# A nanobody against a bacterial tyrosine phosphatase

The surface covered by this nanobody, on a protein tyrosine phosphatase from a Flavobacteriales bacterium, comprised a short helix, its flanking loops and a neighbouring strand, with acidic side chains set among tyrosines. All structures and outcomes here were predicted computationally, not measured by experiment.

Target sequence: MLVMKKILILCTGNSCRSQMAEGWFNFFEPSYDVYSAGTHPDPLNEKAVFVMNESGVDISKNISNHVNEYIDYKFDYVITVCNNAEEKCPYFTFNAKRLHNSFVDPAKAKGNRTEQLLVYRTVRDEIRQYVKGLIDSL

Starting nanobody: EVQLLESGGGEVQPGGSLRLSCAASGFTSGDYDMHWYRQAPGKQREWVSTISYKGRTVYAESVKGRFTISRDNAKNTLYLQMSSLRAEDTAVYYCARLREGRGRGKVWGQGTLVTVKP

The two are predicted to dock like this:
Amino acid sequence: MLVMKKILILCTGNSCRSQMAEGWFNFFEPSYDVYSAGTHPDPLNEKAVFVMNESGVDISKNISNHVNEYIDYKFDYVITVCNNAEEKCPYFTFNAKRLHNSFVDPAKAKGNRTEQLLVYRTVRDEIRQYVKGLIDSL
Amino acid sequence: EVQLLESGGGEVQPGGSLRLSCAASGFTSGDYDMHWYRQAPGKQREWVSTISYKGRTVYAESVKGRFTISRDNAKNTLYLQMSSLRAEDTAVYYCARLREGRGRGKVWGQGTLVTVKP
Repeated sequence: MLVMKKILILCTGNSCRSQMAEGWFNFFEPSYDVYSAGTHPDPLNEKAVFVMNESGVDISKNISNHVNEYIDYKFDYVITVCNNAEEKCPYFTFNAKRLHNSFVDPAKAKGNRTEQLLVYRTVRDEIRQYVKGLIDSL
Repeated sequence: EVQLLESGGGEVQPGGSLRLSCAASGFTSGDYDMHWYRQAPGKQREWVSTISYKGRTVYAESVKGRFTISRDNAKNTLYLQMSSLRAEDTAVYYCARLREGRGRGKVWGQGTLVTVKP
């Protein structure tokens, strides 16, 4: 039996970036046991759901969780995707390898819906490339 | 069937106390991380507190020092002791457990209403 890698992806809100990353992990490597959480959770962002669906990845049923709900989980990797989450990441009981790659917060995008979605798509695709590269090296 | 049933809600004056209970059935709650959430009128459901399977406790900043999560494994029951209650604590309180397997979500109770009088 292959031992599944257990991965936590952490951002501030768990509404956009970490949800997109969780979606891409599940798409590329379904054998990993992937979680996402936030240090200050917000609801799952509908624009994140929309742009991920354009790529054929359905995150619409994902849940925004507080990182402290996982305080005693045994993660192999903890990946922070914004600088605030890296600073506020709690101590886990087990030694997880910490990785970091900051992405623009698409929720701060200005303009009308079309202009905002361009930012969401850009971040979606950056996260896609990061996750694929990471899985290839793990 | 995995079920959670909250009780102990009610009306209370500011500064008062209440103890909420969450009876678990269909699983051994002591083997799981257990959570309290709350949802105030017109607001999102928010995390309040967690007790891990090892007994480690963590709290939202807004309730730290006023609320205590605990459990009695012999009764398969989770508790939330609330003290120094404030108007902003008015909410429906839910206990929860993370669902196992892919397509993760939570198993929720039906909730119990806590009203802190103005």

Residues are numbered sequentially along each chain, without an antibody numbering scheme. At the start, the binder's His35, Tyr37, Trp47 and Lys106 surrounded target Glu69 on the helix. The binder's CDR2 loop gathered around target Asp72, while CDR3 reached the target's stretch from Pro30 to Tyr35. Each design was made from the running best and compared with it.

## The flank of the helix and the CDR3 loop

The first design combined Ser29Leu in CDR1 with Val58Leu in CDR2. Ser29 had no lasting contact with the target, whereas Val58 rested against target Asn68. The pair ranked far lower than the start. No reliable binding arrangement emerged, so the contacts could not show which mutation was responsible.

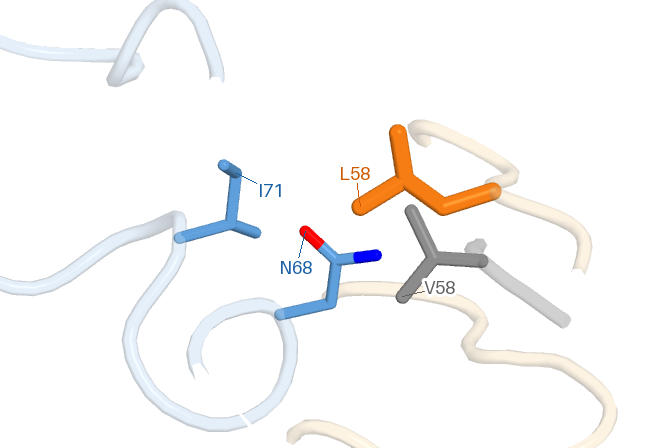
Val58Leu is shown beside target Asn68 and Ile71, with the old side chain gray, the new one orange and target residues blue. Only one of the repeated predictions is pictured each time, with dashes for its possible hydrogen bonds; the text goes by what most predictions agree on, which may be fewer bonds.

The next design carried Val58Leu alone, lengthening the side chain that met target Asn68. It scored far below the start and could not be placed with confidence. Leucine was thus enough to disrupt this particular background, perhaps because the surrounding interface did not accommodate its shape.

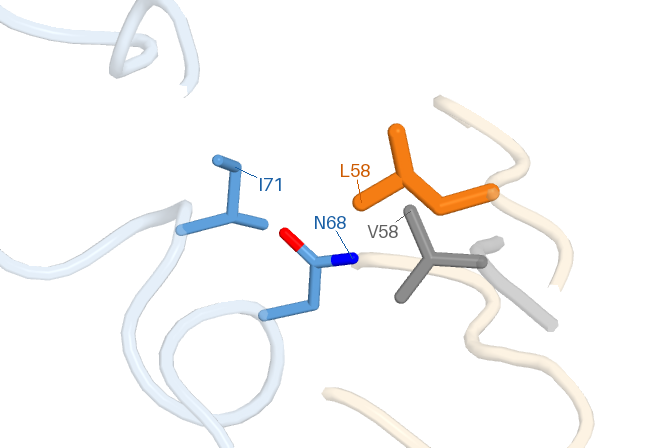
Val58Leu is shown with target Asn68 and Ile71.

Thr50His was paired with Arg102Ile. Thr50, in CDR2, only grazed target Asn68 and Glu69, while Arg102, in CDR3, hydrogen-bonded to the backbone of target Pro30 and Tyr32. Predicted binding weakened sharply, leaving no dependable model of the complex. Isoleucine's side chain cannot donate hydrogen bonds, and histidine may have crowded the helix, but the two effects were not separated.

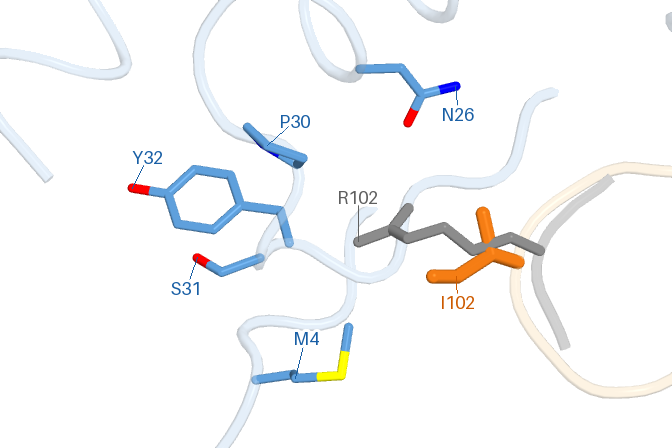
Arg102Ile, laid onto the earlier design's pose, is shown near target Asn26, Pro30 and Tyr32.

Another design joined Lys54Arg with Arg102Trp, changing a CDR2 lysine that lay against target Asp72 and the same backbone-binding arginine. It ranked far lower, and its position on the target was uncertain. Since Lys54Arg preserved the charge, the loss of Arg102's flexible set of donors was a plausible, though unproven, cause.

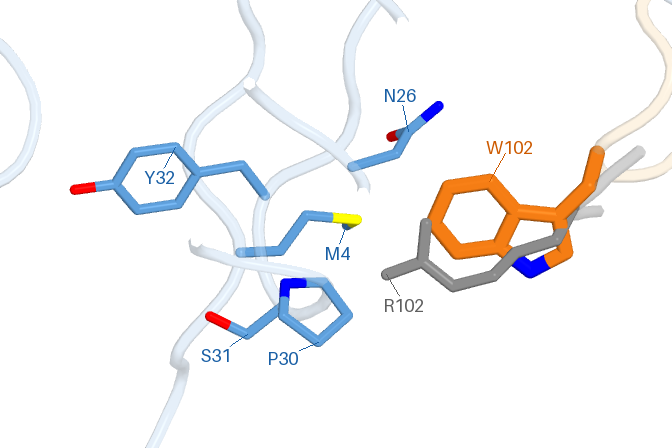
Arg102Trp is shown near target Asn26, Pro30 and Tyr32.

## The target segment from Glu69 to Tyr73

Asp33Asn replaced an acid in the binder's CDR1 that made only glancing contact with target Glu69 and Tyr73. The modelled interface improved greatly, and this design became the running best. Asn33 hydrogen-bonded to the backbone of target Glu69 and Ile71 and lay against Tyr73. Elsewhere, binder Thr50 settled against target Glu69, binder Tyr53 bonded to the backbone of target Asp72, and binder Lys106 met target Ile63.

Aspartate and asparagine are nearly the same size, so the likely explanation was chemical. The mutation removed a negative charge facing an acidic surface and supplied an amide able to donate hydrogen bonds to backbone carbonyls.

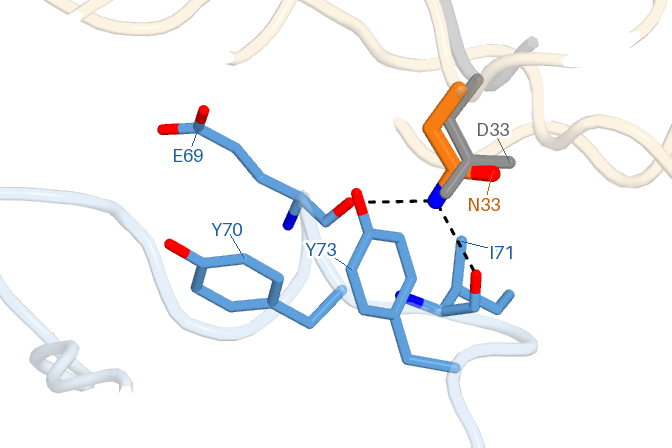
Binder Asp33Asn is shown with target Glu69, Tyr70, Ile71 and Tyr73.

With Asn33 carried forward, Ser52Lys altered a CDR2 serine that touched target Ile71 and hydrogen-bonded to Asp72. The design scored far below the running best and had no trustworthy bound structure. A positive charge might seem suited to an aspartate, but lysine was probably too long for a place where a small hydroxyl already reached its partner.

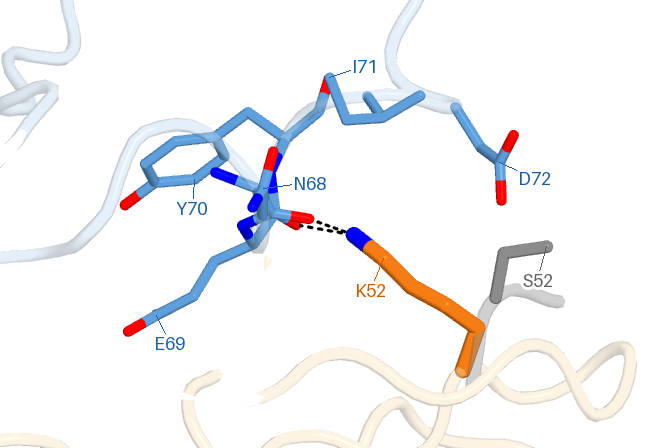
Ser52Lys is shown beside the target segment from Asn68 to Asp72.

Leu98Tyr introduced an aromatic ring in CDR3, where leucine had leaned on target Tyr35 and Tyr73. This mutation was predicted to weaken binding. Tyr98 lay instead against target Asn65, Glu69 and Tyr70, hydrogen-bonding to the latter two, and binder Arg104 gained a hydrogen bond to target Tyr35. The new bonds may not have repaid the lost nonpolar packing and the cost of stripping water from polar groups.

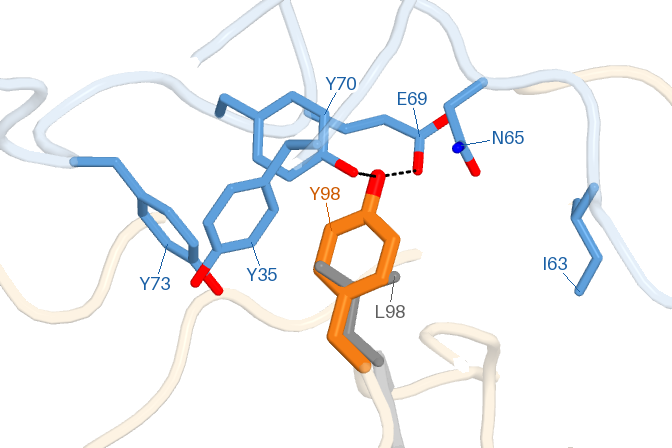
Leu98Tyr is shown among target Tyr35, Asn65, Glu69, Tyr70 and Tyr73.

Thr50Ser and Ser52Thr together moved a methyl group within CDR2, from the residue touching target Glu69 to the one bonded to target Asp72. The modelled interface deteriorated severely, and no clear binding mode remained. Both hydroxyls had been kept, which suggested that exact shape mattered at one or both positions.

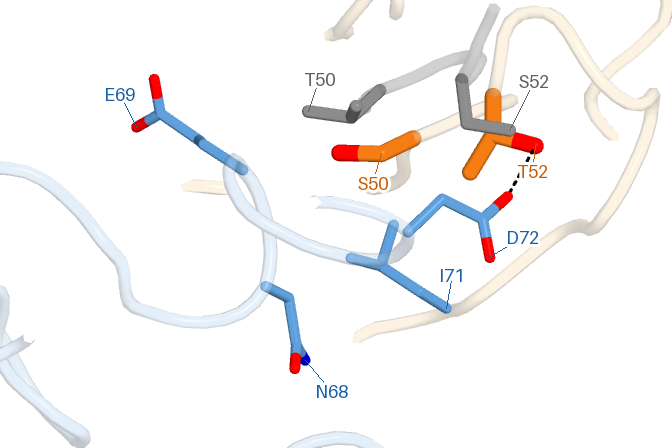
Ser52Thr and Thr50Ser are shown with target Asn68, Glu69, Ile71 and Asp72.

Asn33Ile put a hydrocarbon in place of the binder amide that bonded to the backbone of target Glu69 and Ile71. It ranked far lower. Ile33 still touched target Tyr73, but the backbone bonds were gone. Farther away, binder Arg102 lost its bond to target Tyr32, and binder Arg104 lost its salt bridge to target Asp33 and its contact with target Tyr35. The amide therefore seemed to help position the whole nanobody.

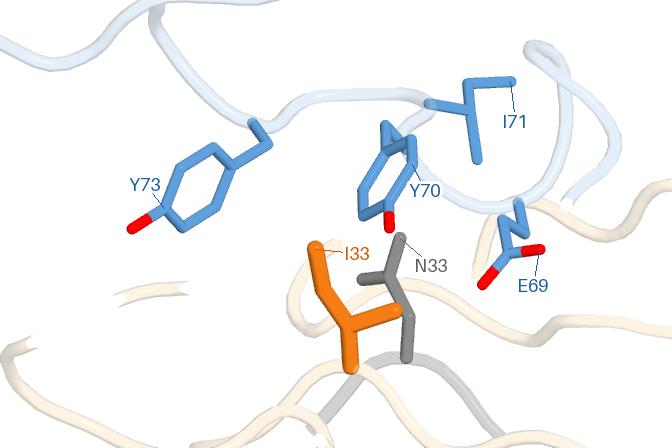
Asn33Ile is shown with target Glu69, Ile71 and Tyr73.

Ser52Lys was then combined with Lys54Ile. Both original residues contacted target Asp72, and Lys54 also sat near the like charge of target Lys74. The design scored far below the running best, with no convincing placement. Ser52Lys alone had done the same, so any relief of repulsion at position 54 was evidently insufficient.

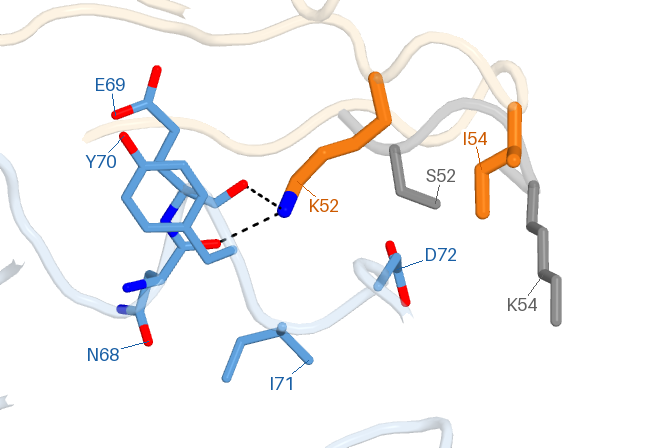
Ser52Lys and Lys54Ile are shown along the target segment from Asn68 to Asp72.

## Around target Asn68 and Glu69

His35Arg and Val58Tyr enlarged two binder side chains, the CDR1 histidine against target Glu69 and the valine against target Asn68 and Ile71. Predicted binding fell steeply, and the new contacts could not be assigned reliably. Added bulk at either site may have outweighed any attraction between arginine and the glutamate.

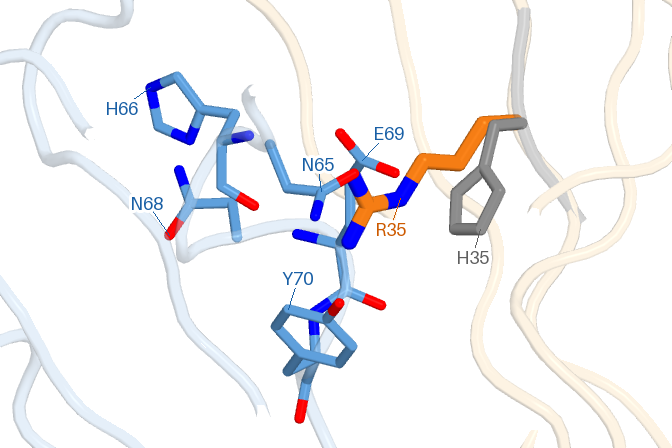
His35Arg, laid onto the earlier design's pose, is shown near target Asn65, His66, Asn68 and Glu69.

Val58Thr exchanged a methyl for a hydroxyl in the side chain touching target Asn68 and Ile71. The design ranked about level with the running best and was not carried forward. Thr58 retained only the Asn68 contact, while binder Arg56 picked up target Ile71 and binder Lys106 left target Ile63. Threonine's valine-like shape probably made the exchange tolerable.

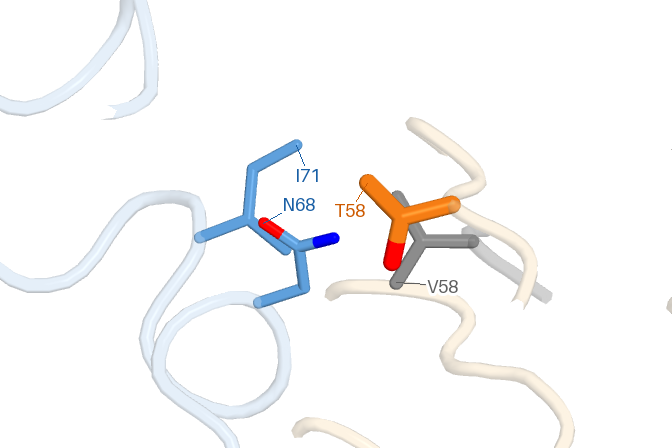
Val58Thr is shown with target Asn68 and Ile71.

Asn33Gln came with Gly105His, lengthening the amide bonded to the target backbone and adding a side chain where CDR3 just brushed target Ile63. This design ranked far lower and gave no well-defined complex. Glutamine may have overshot the backbone carbonyls, or the loop may have needed glycine's flexibility.

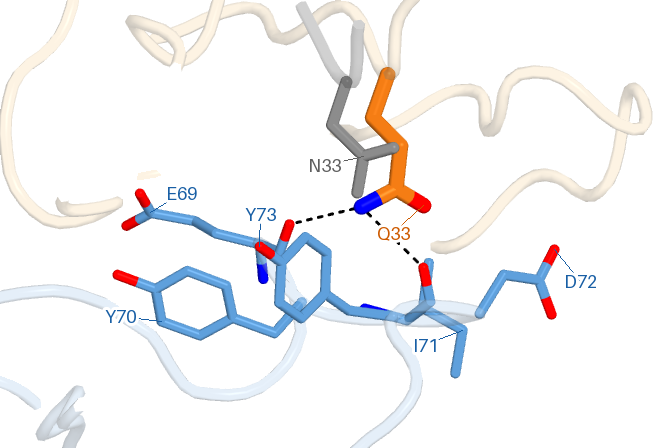
Asn33Gln is shown beside the target segment from Glu69 to Tyr73.

Lys54Tyr and Lys106Leu removed two positive charges. Lys54 had touched target Asp72, while Lys106 had met target Ile63, hydrogen-bonded to Asn65 and formed a salt bridge with Glu69. The pair scored below the running best.

Tyr54 contacted target Asp72 and Phe94, and Leu106 merely rested on target Glu69, which lost its packing with binder Tyr37, Trp47 and Thr50. Thr50 shifted to target Ile71, and new hydrogen bonds joined binder Arg56 to the backbone of target Tyr91 and the binder's Arg104 backbone to target Asn65. These gains probably could not offset depriving Glu69 of its charged partner, although neither mutation was tested alone.

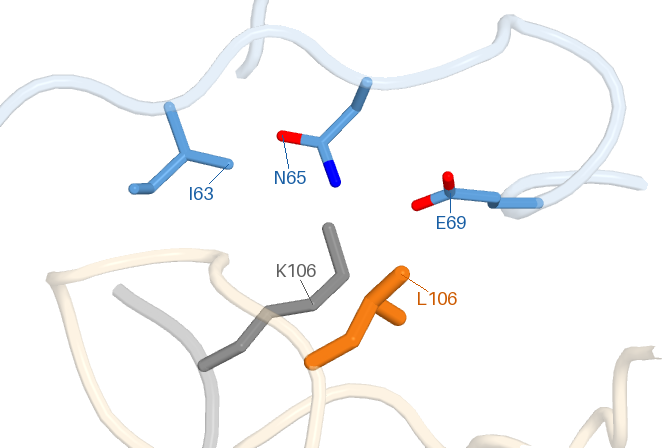
Lys106Leu is shown with target Ile63, Asn65 and Glu69.

## The CDR2 rim and the target strand

Arg56Thr shortened a CDR2 residue that formed a salt bridge with target Asp72 and a hydrogen bond to target Tyr91. Predicted binding was essentially unchanged, and the running best kept its arginine. Thr56 touched target Ile71 and hydrogen-bonded to Asp72, while binder Arg102 lost its bond to target Tyr32. A neutral donor apparently served about as well as a charged one here.

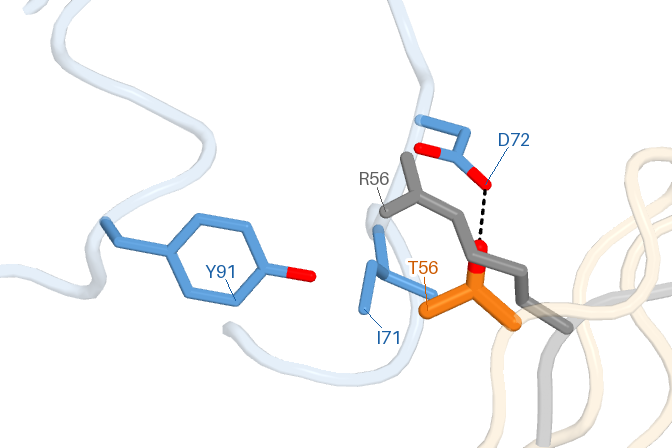
Arg56Thr is shown with target Ile71, Asp72 and Tyr91.

Val58Leu was next paired with Leu98Pro. The valine had contacted target Asn68 and Ile71, and the leucine target Tyr35 and Tyr73. The design ranked higher and became the running best with both mutations. Leu58 kept the valine's partners, whereas Pro98 only skimmed the target. Its neighbour Arg99 now formed a salt bridge with target Asp33, bonded to the backbone of target Val34 and lay against target Tyr35. Binder Arg104 gave up its own bridge to that aspartate, and binder Trp47 and Thr50 no longer pressed on target Glu69.

Proline restricts the backbone and may have turned Arg99 toward the strand. It was not tested alone, however. Leu58 had been very costly in the starting nanobody, so its effect seemed to depend on Asn33, Pro98 or both, for reasons its own contacts did not reveal.

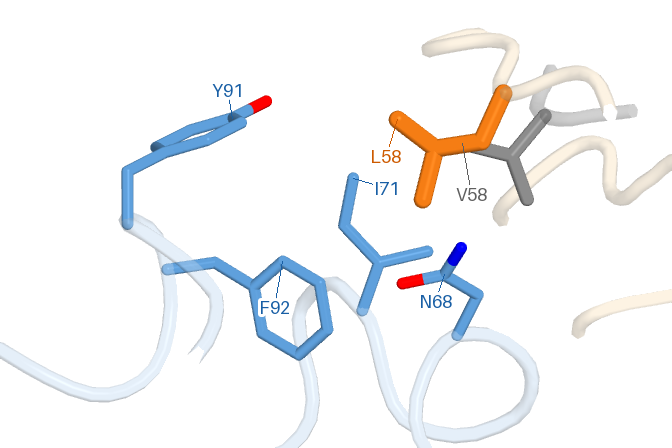
Val58Leu is shown with target Asn68, Ile71, Tyr91 and Phe92.

Arg99His and Arg102Phe changed the arginine lying along the target strand and the one bonded to target Asn26 and the backbone of Pro30 and Tyr32. The modelled interface deteriorated. His99 made only a hydrogen bond from its backbone to target Tyr70, and Phe102 lay against target Met4 and Asp33. The rings presumably could not replace the arginines' reach, charge and donors, though each mutation's share was unresolved.

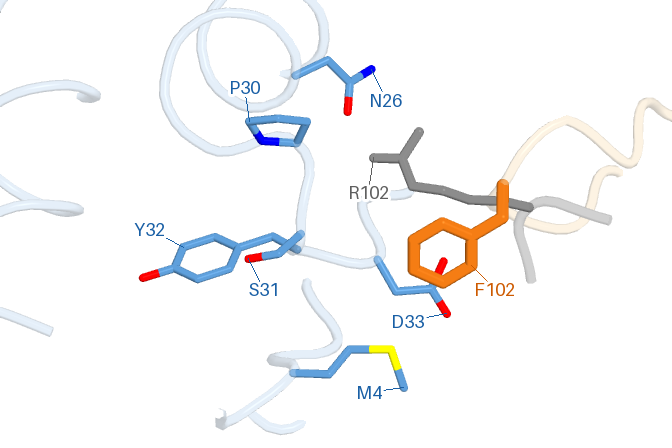
Arg102Phe is shown with target Met4, Asn26, Pro30, Tyr32 and Asp33.

## The interface as a whole

The best design overall carried Asp33Asn, Val58Leu and Leu98Pro. It ranked far higher than the start, with a confidently predicted interface.

Final nanobody: EVQLLESGGGEVQPGGSLRLSCAASGFTSGDYNMHWYRQAPGKQREWVSTISYKGRTLYAESVKGRFTISRDNAKNTLYLQMSSLRAEDTAVYYCARPREGRGRGKVWGQGTLVTVKP

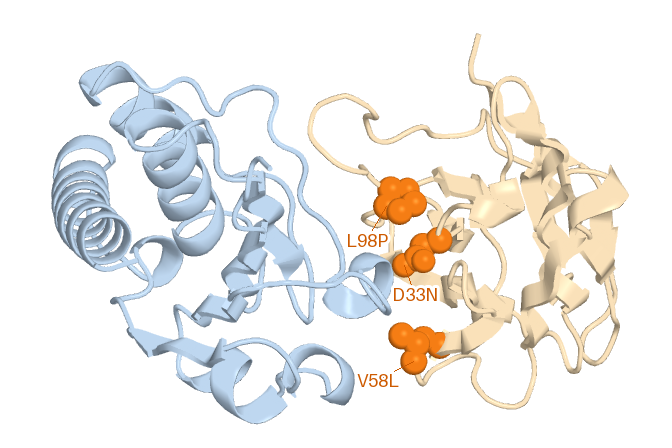
The final complex is shown with the target pale blue, the binder pale orange and the side chains that differ from the start as orange spheres.

The predictions favored hydrogen-bond donors matched to this target's acids and exposed backbone. The clearest case was asparagine at binder position 33, which far outranked aspartate and isoleucine. The favored design also held target Glu69 with His35, Tyr37 and the positive Lys106, met target Asp72 with the small Ser52, and reached the strand and adjoining loop with Arg99 and Arg102. Support for His35, Lys106 and these arginines came from contacts and paired mutations, and Tyr37 was never varied.

Binder positions 56 and 58 each tolerated threonine, while leucine at 58 was favored only alongside Asn33 and Pro98. The predictions argued against a negative charge at 33, lysine at 52, tyrosine at 98, and combinations that replaced the basic CDR3 side chains with hydrophobic ones.